The target is large ribosomal subunit protein eL33 from a Thermoprotei archaeon, and the starting design is a 90-residue minibinder that lies across its helices, strands and loops.

Target sequence: MEQKIKTLIGLRGYILSFRRGGGGDYPKQVLIKFPNINNYKEAARLLGRKVVWRNNKGNEIRGVIRRLHGKKGVVVAYFRKPLPGQALGTEVFIVG

Starting design: DEEEDRIYAKLGAVMAPIADAAGSKKEMRRIFRERYADTRRRVIRGEASDEERRVYANAFRQLGKTDPRIPVDDPDWEEDEDEDEDEDDQ

Folding the sequences together gives this model.
């Protein structure tokens, strides 16, 4: 109980997919799985957290976890810039 | 962007204690309803600030609830293919 907030910074997650709407993809909106976050209750603690994605050149794109998705701990993050398609399966990190 | 960061930080501050107190999503809904009943009233009556309304509406929707008087701020909030999203029918 006492270590919850500080243990979230640096938590590693993986981009599962871009969110799809009726007419296409939302390249700023991505589904993320954090391996140790496996249910809706645990994922609720991630709402509002800041995440970063780094490209191969070391540049960062920042985002915020805005939504819970499903019952298995997946979340939706909205990034400030579109992510490239090769971001699929790559890492993101909680930074704040 | 600073306003958006503040709204989602407050969303997290609403949801995390509820998640800590609850044993299930149904219980999260009950606790949210109890703790934010006055907020709900003010939002529906147009008496809440924009920030308070946005935070409340987002939390309300995260818990699977909808009400035409409480529109969510995200115009792209579509139901995804929701094979894993069960709701209590009670």
């Amino acid at each position: 109980m006492e270590q919850k907030i500080k243990t979230l910074i640096g938590l590693r997650g993986y981009i599962l997919s871009f969110r799809r709407g009726g007419g296409g993809d939302y390249p700023k909106q991505v589904l993320i799985k954090f391996p140790n976050i496996n249910n809706y209750k645990e994922a609720a603690r991630l709402l509002g957290r800041k995440v970063v994605w780094r490209n191969n050149k070391g540049n960062e794109i920042r985002g915020v976890i805005r939504r819970l998705h499903g019952k298995k701990g997946v979340v939706v993050a909205y990034f400030r810039k579109p992510l490239p398609g090769q971001a699929l399966g790559t890492e993101v990190f909680i930074v704040g | 962007d600073e306003e958006e960061d503040r709204i989602y930080a407050k969303l997290g501050a609403v949801m995390a204690p509820i998640a800590d107190a609850a044993g299930s999503k149904k219980e999260m809904r009950r606790i949210f309803r109890e703790r934010y009943a006055d907020t709900r009233r003010r939002v529906i009556r147009g008496e809440a600030s924009d920030e308070e309304r946005r935070v409340y509406a987002n939390a309300f929707r995260q818990l699977g609830k909808t009400d035409p008087r409480i529109p969510v701020d995200d115009p792209d909030w579509e139901e995804d293919e929701d094979e894993d999203e069960d709701e209590d029918d009670q």

The binder's first helix rests against target K41, R45, L47, V64 and R66, and its second meets target Y40. From the third helix, binder Q62 hydrogen-bonds to the backbone of target R66 and L68. An acidic loop, from binder D74 to D80, then runs past target Y78, R67, Y26, R19 and H69.

Every structure and every statement about binding here comes from calculation, with nothing measured. Each step makes substitutions in the best binder so far, called the parent, and is judged against it.

What does D84N do in the binder's fourth helix? Predicted affinity is about the same. Neither aspartate nor asparagine has a steady contact with the target, so the charge removed seems to contribute little. The starting design remains the parent.

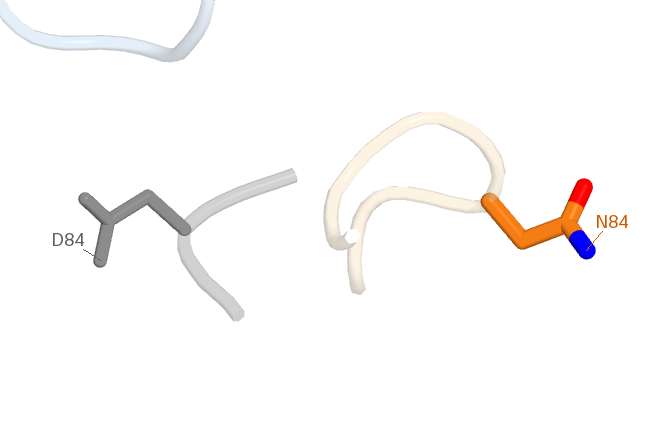
D84N, with the old binder laid onto the new pose and no target residue near enough to draw; close-ups show old side chains in gray, new ones in orange and target residues in blue. Each close-up shows one of several predicted models, with close polar atoms joined by dashes; the text follows the consensus of the predictions, so the two can differ.

How do two aromatic replacements, D1W and D80Y, fare? The calculation disfavors them. The tryptophan leans on target R80 where aspartate made a salt bridge. The tyrosine lies against target L31 and H69, giving up a salt bridge to R19 and a hydrogen bond to H69. Rings may be a poor trade for charge pairing on this basic surface, though either substitution could be responsible.

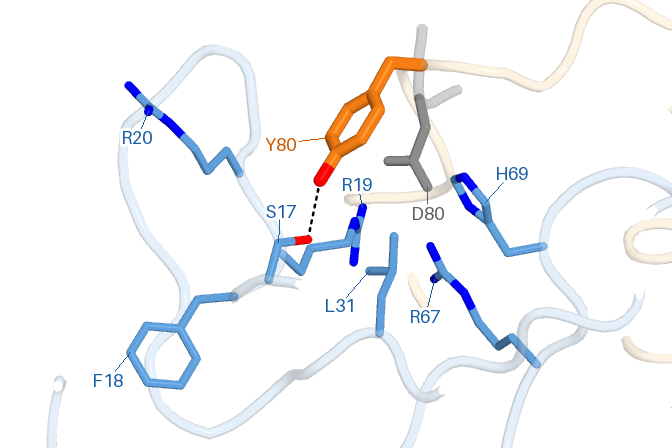
D80Y among target R19, L31, R67 and H69.

What happens with Y8T and E78D? Predicted affinity is lower. Threonine still meets target V64 and R66 and adds G48. Aspartate, one carbon shorter than glutamate, loses the hydrogen bonds to target G22, Y26 and R67. Reach at position 78 is a plausible explanation, but the first helix also loses contacts with target K50 and R45.

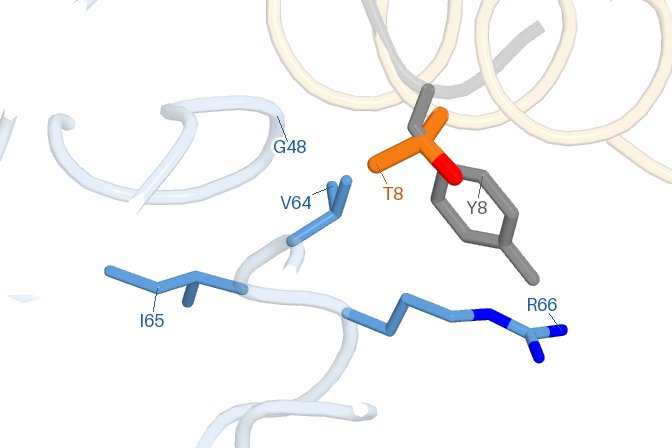
Y8T beside target G48, V64 and R66.

What about M28E with L63F? The pair is computed to be strongly unfavorable, and the binder can no longer be placed reliably. Binder M28 had rested on target Y40, a ring that probably suits methionine better than a carboxylate. L63 had no steady target contact, so phenylalanine there might instead disturb the binder's own packing.

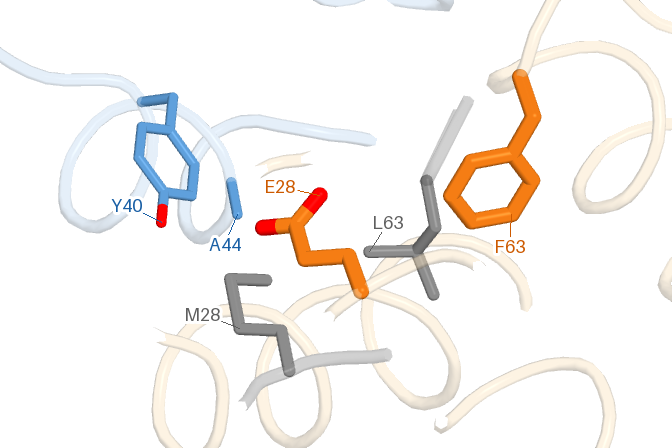
M28E and L63F, with target Y40 and A44.

How does the binder respond to D74A and E85S? Predicted affinity is much lower. Alanine cannot make the hydrogen bond that D74 formed with target Y78, and that contact disappears, while position 85 only grazes target K71 before and after. Binder R61 also comes close to the like-charged target R67. The loss at 74 is the likelier cause, though it is not tested alone.

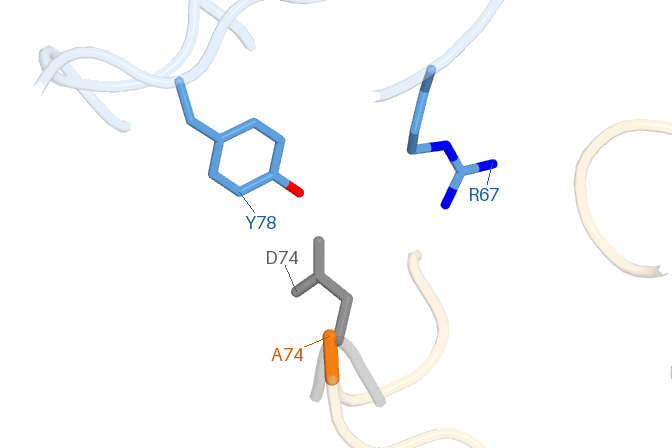
D74A near target R67 and Y78.

What comes of A9L and A22D? The calculation strongly disfavors them. Leucine settles against target G48 and R49, where alanine had only brushed G48, but position 22 loses its backbone hydrogen bond to target K41. Binder D5 and A16 also lose contact with target K50 and R45, suggesting a shifted first helix. A new salt bridge from binder D84 to target K71 does not make up the difference.

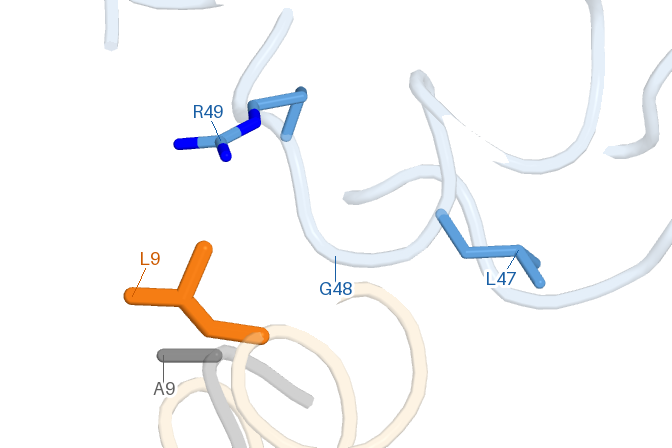
A9L next to target L47, G48 and R49.

And Y8L together with D84P? This step is computed to be unfavorable. Leucine keeps tyrosine's partners, target V64 and R66, position 84 stays clear of the target, and new contacts even appear elsewhere. The contacts do not explain the result, although leucine offers less surface than a ring and proline can disrupt a helix.

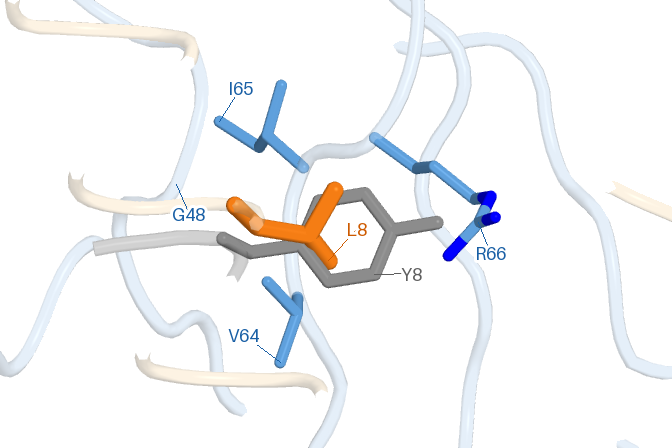
Y8L facing target V64 and R66.

What is the effect of A19D and A22V? Predicted affinity is far lower, and the modelled placement becomes uncertain. Both alanines had sat against target K41, A19 by close packing and A22 through a backbone hydrogen bond. Larger side chains may crowd this approach, even an aspartate that could in principle pair with lysine.

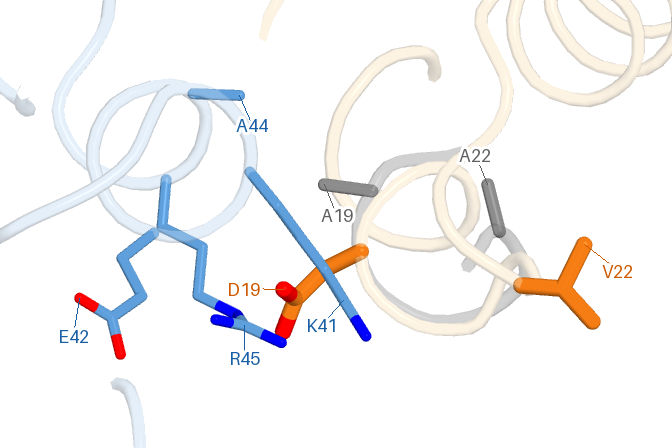
A19D and A22V, with the variant laid onto the earlier design's pose beside target K41, E42, A44 and R45.

Does E85D make a difference? Predicted affinity is essentially unchanged. Glutamate only skimmed target K71, and the shorter aspartate has no steady contact, so there was apparently little to lose.

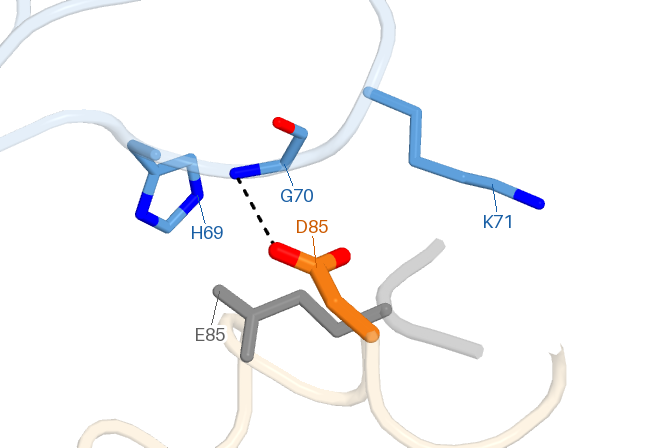
E85D near target H69, G70 and K71.

How do A19V and Q62R turn out? They are heavily disfavored by the calculation, which finds no dependable arrangement for the complex. Binder Q62 had lain against target L47 and hydrogen-bonded to Y40, R66 and L68. Arginine is longer and brings positive charge toward target R66 and R67, while valine adds bulk beside target K41. Either could be the obstacle.

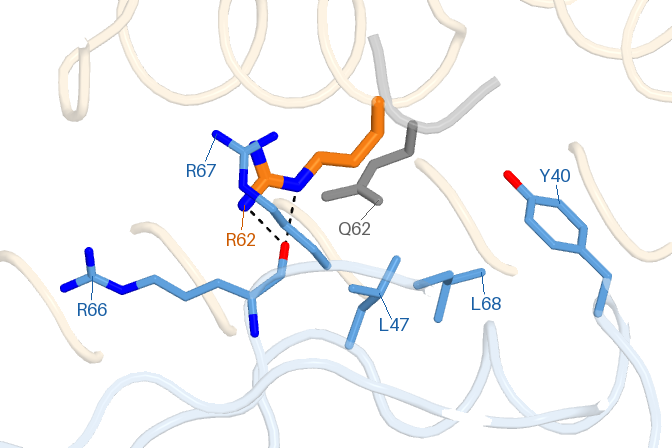
Q62R with target Y40, L47, R66, R67 and L68.

What follows from D20Q and K25V? Predicted affinity is lower. Neutral glutamine gives up the salt bridge to target R45 and only brushes K41, whereas valine keeps lysine's contact with target Y40. The missing charge pair is the more obvious suspect, but the acidic loop also loses some contact with target Y78 and G22.

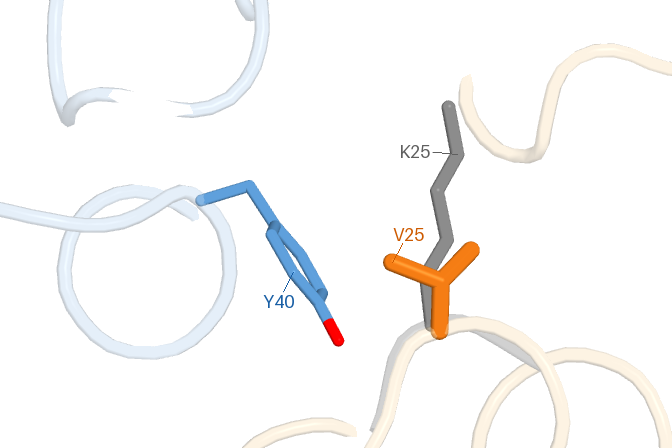
K25V beside target Y40.

What does D86E change? The calculation shows no real preference. Both acids make only glancing contact with target K71, so the extra carbon seems to find nothing to do.

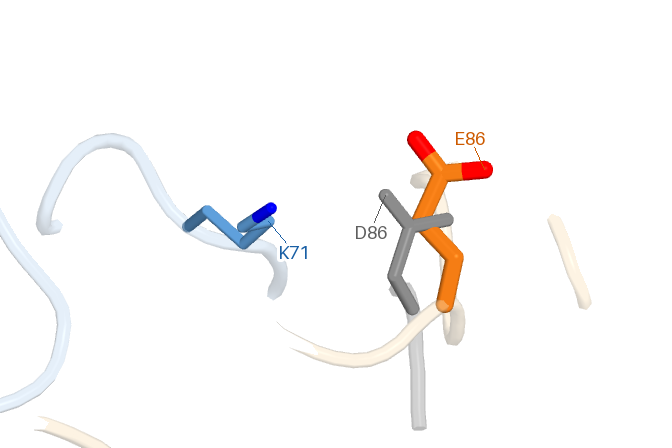
D86E near target K71.

How does W77I affect the acidic loop? It is computed to be unfavorable. Tryptophan had lain against target R67, whereas isoleucine meets R19. Binder R61 approaches R67 and binder E78 loses its bond to the G22 backbone, although D76 gains a salt bridge to R67. As a lone substitution, this suggests that the broad ring matters, perhaps by pairing with arginine's flat, charged end.

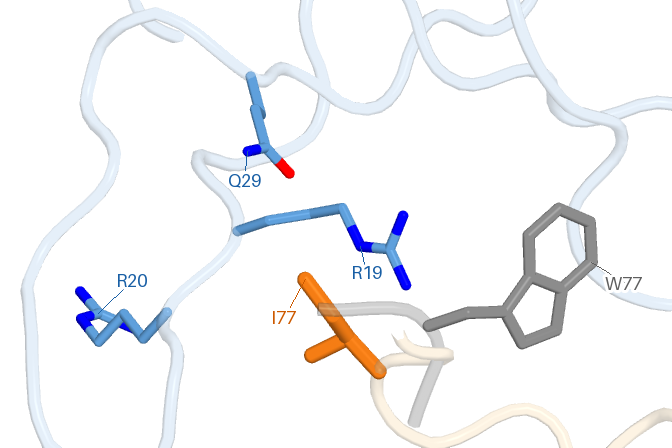
W77I, with the old binder laid onto the new pose, near target R19, R20 and Q29.

What about combining A22W and E78T? Predicted affinity is much lower, and no trustworthy binding position emerges. Tryptophan puts great bulk where alanine approached target K41, and threonine lacks the reach and charge of the glutamate that bonded to target G22 and Y26. Their effects cannot be separated. The parent is still the starting design.

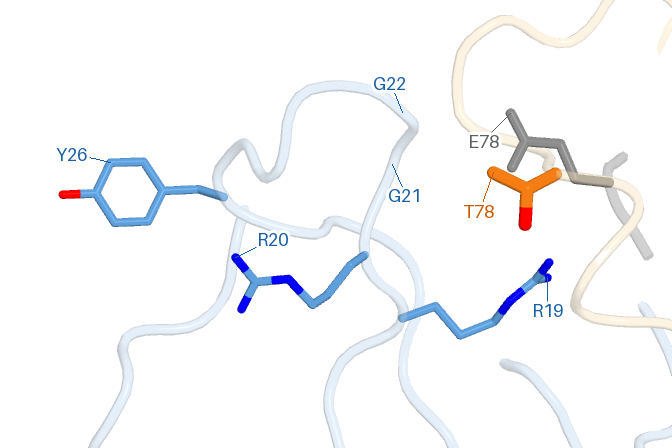
E78T by target R19, G21, G22 and Y26.

What do A16L and Q62N bring? Predicted affinity is higher, and the pair is carried forward. Leucine keeps alanine's contact with target R45 and offers more nonpolar surface. Asparagine preserves glutamine's interactions, including the hydrogen bonds to the backbone of target R66 and L68. Binder A19 gains a backbone hydrogen bond to target K41, and binder E78 now touches G21. The fit may be snugger, but neither substitution can take sole credit.

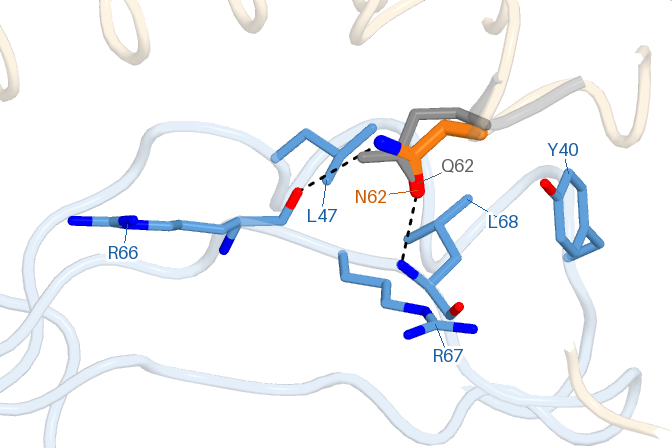
Q62N among target Y40, L47, R66, R67 and L68.

What does reversing a charge with K25E do? The calculation favors it, and this variant becomes the parent. Glutamate stays against target Y40 and adds a salt bridge to K71, which lysine would tend to repel. The first helix also gains contacts, with binder L16 reaching target K4, P17 reaching M1 and A19 reaching A44. An acid plausibly suits these positive surroundings better.

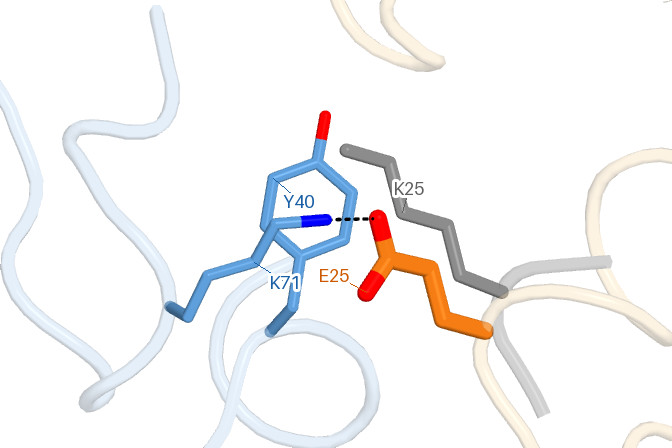
K25E with target Y40 and K71.

How do E79Q and E85W fare? They are computed to be favorable, and both join the parent. Neither position has a steady target contact before or after. Binder D80 regains its salt bridge to target R19, while E25 loses the one to K71 and A19 leaves target A44. The contacts offer no clear explanation, so the benefit may be indirect. Evidently the design can do without the K71 salt bridge.

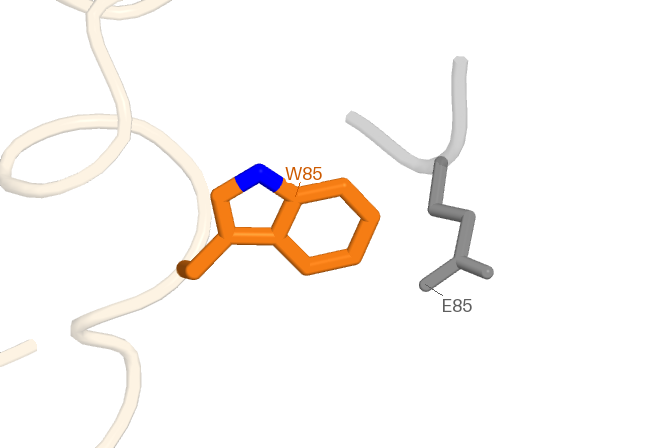
E85W, with the old binder laid onto the new pose and no target residue close enough to draw.

What happens with L63I? Predicted affinity is lower, so the parent stands. Both side chains only graze target Y40, but neighboring binder N62 loses contact with target R67, D76 with R19, and E78 with G21. Isoleucine branches nearer the backbone and may nudge the third helix enough to loosen those contacts.

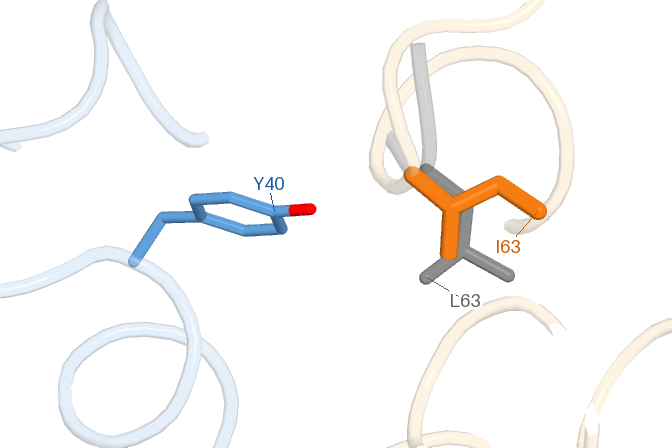
L63I near target Y40.

The best design overall carries A16L, K25E, Q62N, E79Q and E85W. Its predicted affinity is far higher than that of the start, and its interface is modelled with confidence.

Final design: DEEEDRIYAKLGAVMLPIADAAGSEKEMRRIFRERYADTRRRVIRGEASDEERRVYANAFRNLGKTDPRIPVDDPDWEQDEDEDWDEDDQ

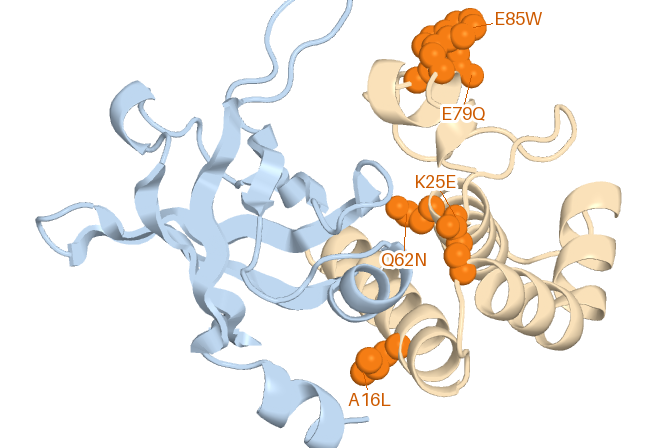
The final complex, with the target in pale blue, the binder in pale orange and the side chains that differ from the start as orange spheres.

So what does this target want from a binder? The predictions favor nonpolar contacts bordered by well-placed acids. On the binder's first helix, Y8 covers target V64 and R66, L11 and M15 cover L47, and L16 meets M1, K4 and R45. Binder D5 pairs with target R80, and D20 with K4 and R45. On the second helix, M28 and E25 rest on target Y40, with glutamate preferred to lysine at 25. Position 62 appears to suit a neutral amide that bonds to the backbone of target R66 and L68, next to a leucine at 63.

In the acidic loop, the favored design keeps the large ring of binder W77 against target R67. Binder D74 hydrogen-bonds to target Y78, D76 to R19 and Q29, and the long E78 to G22 and Y26. Binder D80 engages target R19, R67 and H69, and E83 just beyond it also pairs with R67.

The calculations disfavor designs that enlarge the alanines at 19 and 22, shorten E78, shrink Y8, put glutamate at 28 or arginine at 62, or remove the acids at 20, 74 and 80. All of those changes came in pairs, so the individual warnings are tentative. The firmer ones are against isoleucine at 63 or 77, while conservative swaps at 84 to 86 leave predicted affinity about where it was.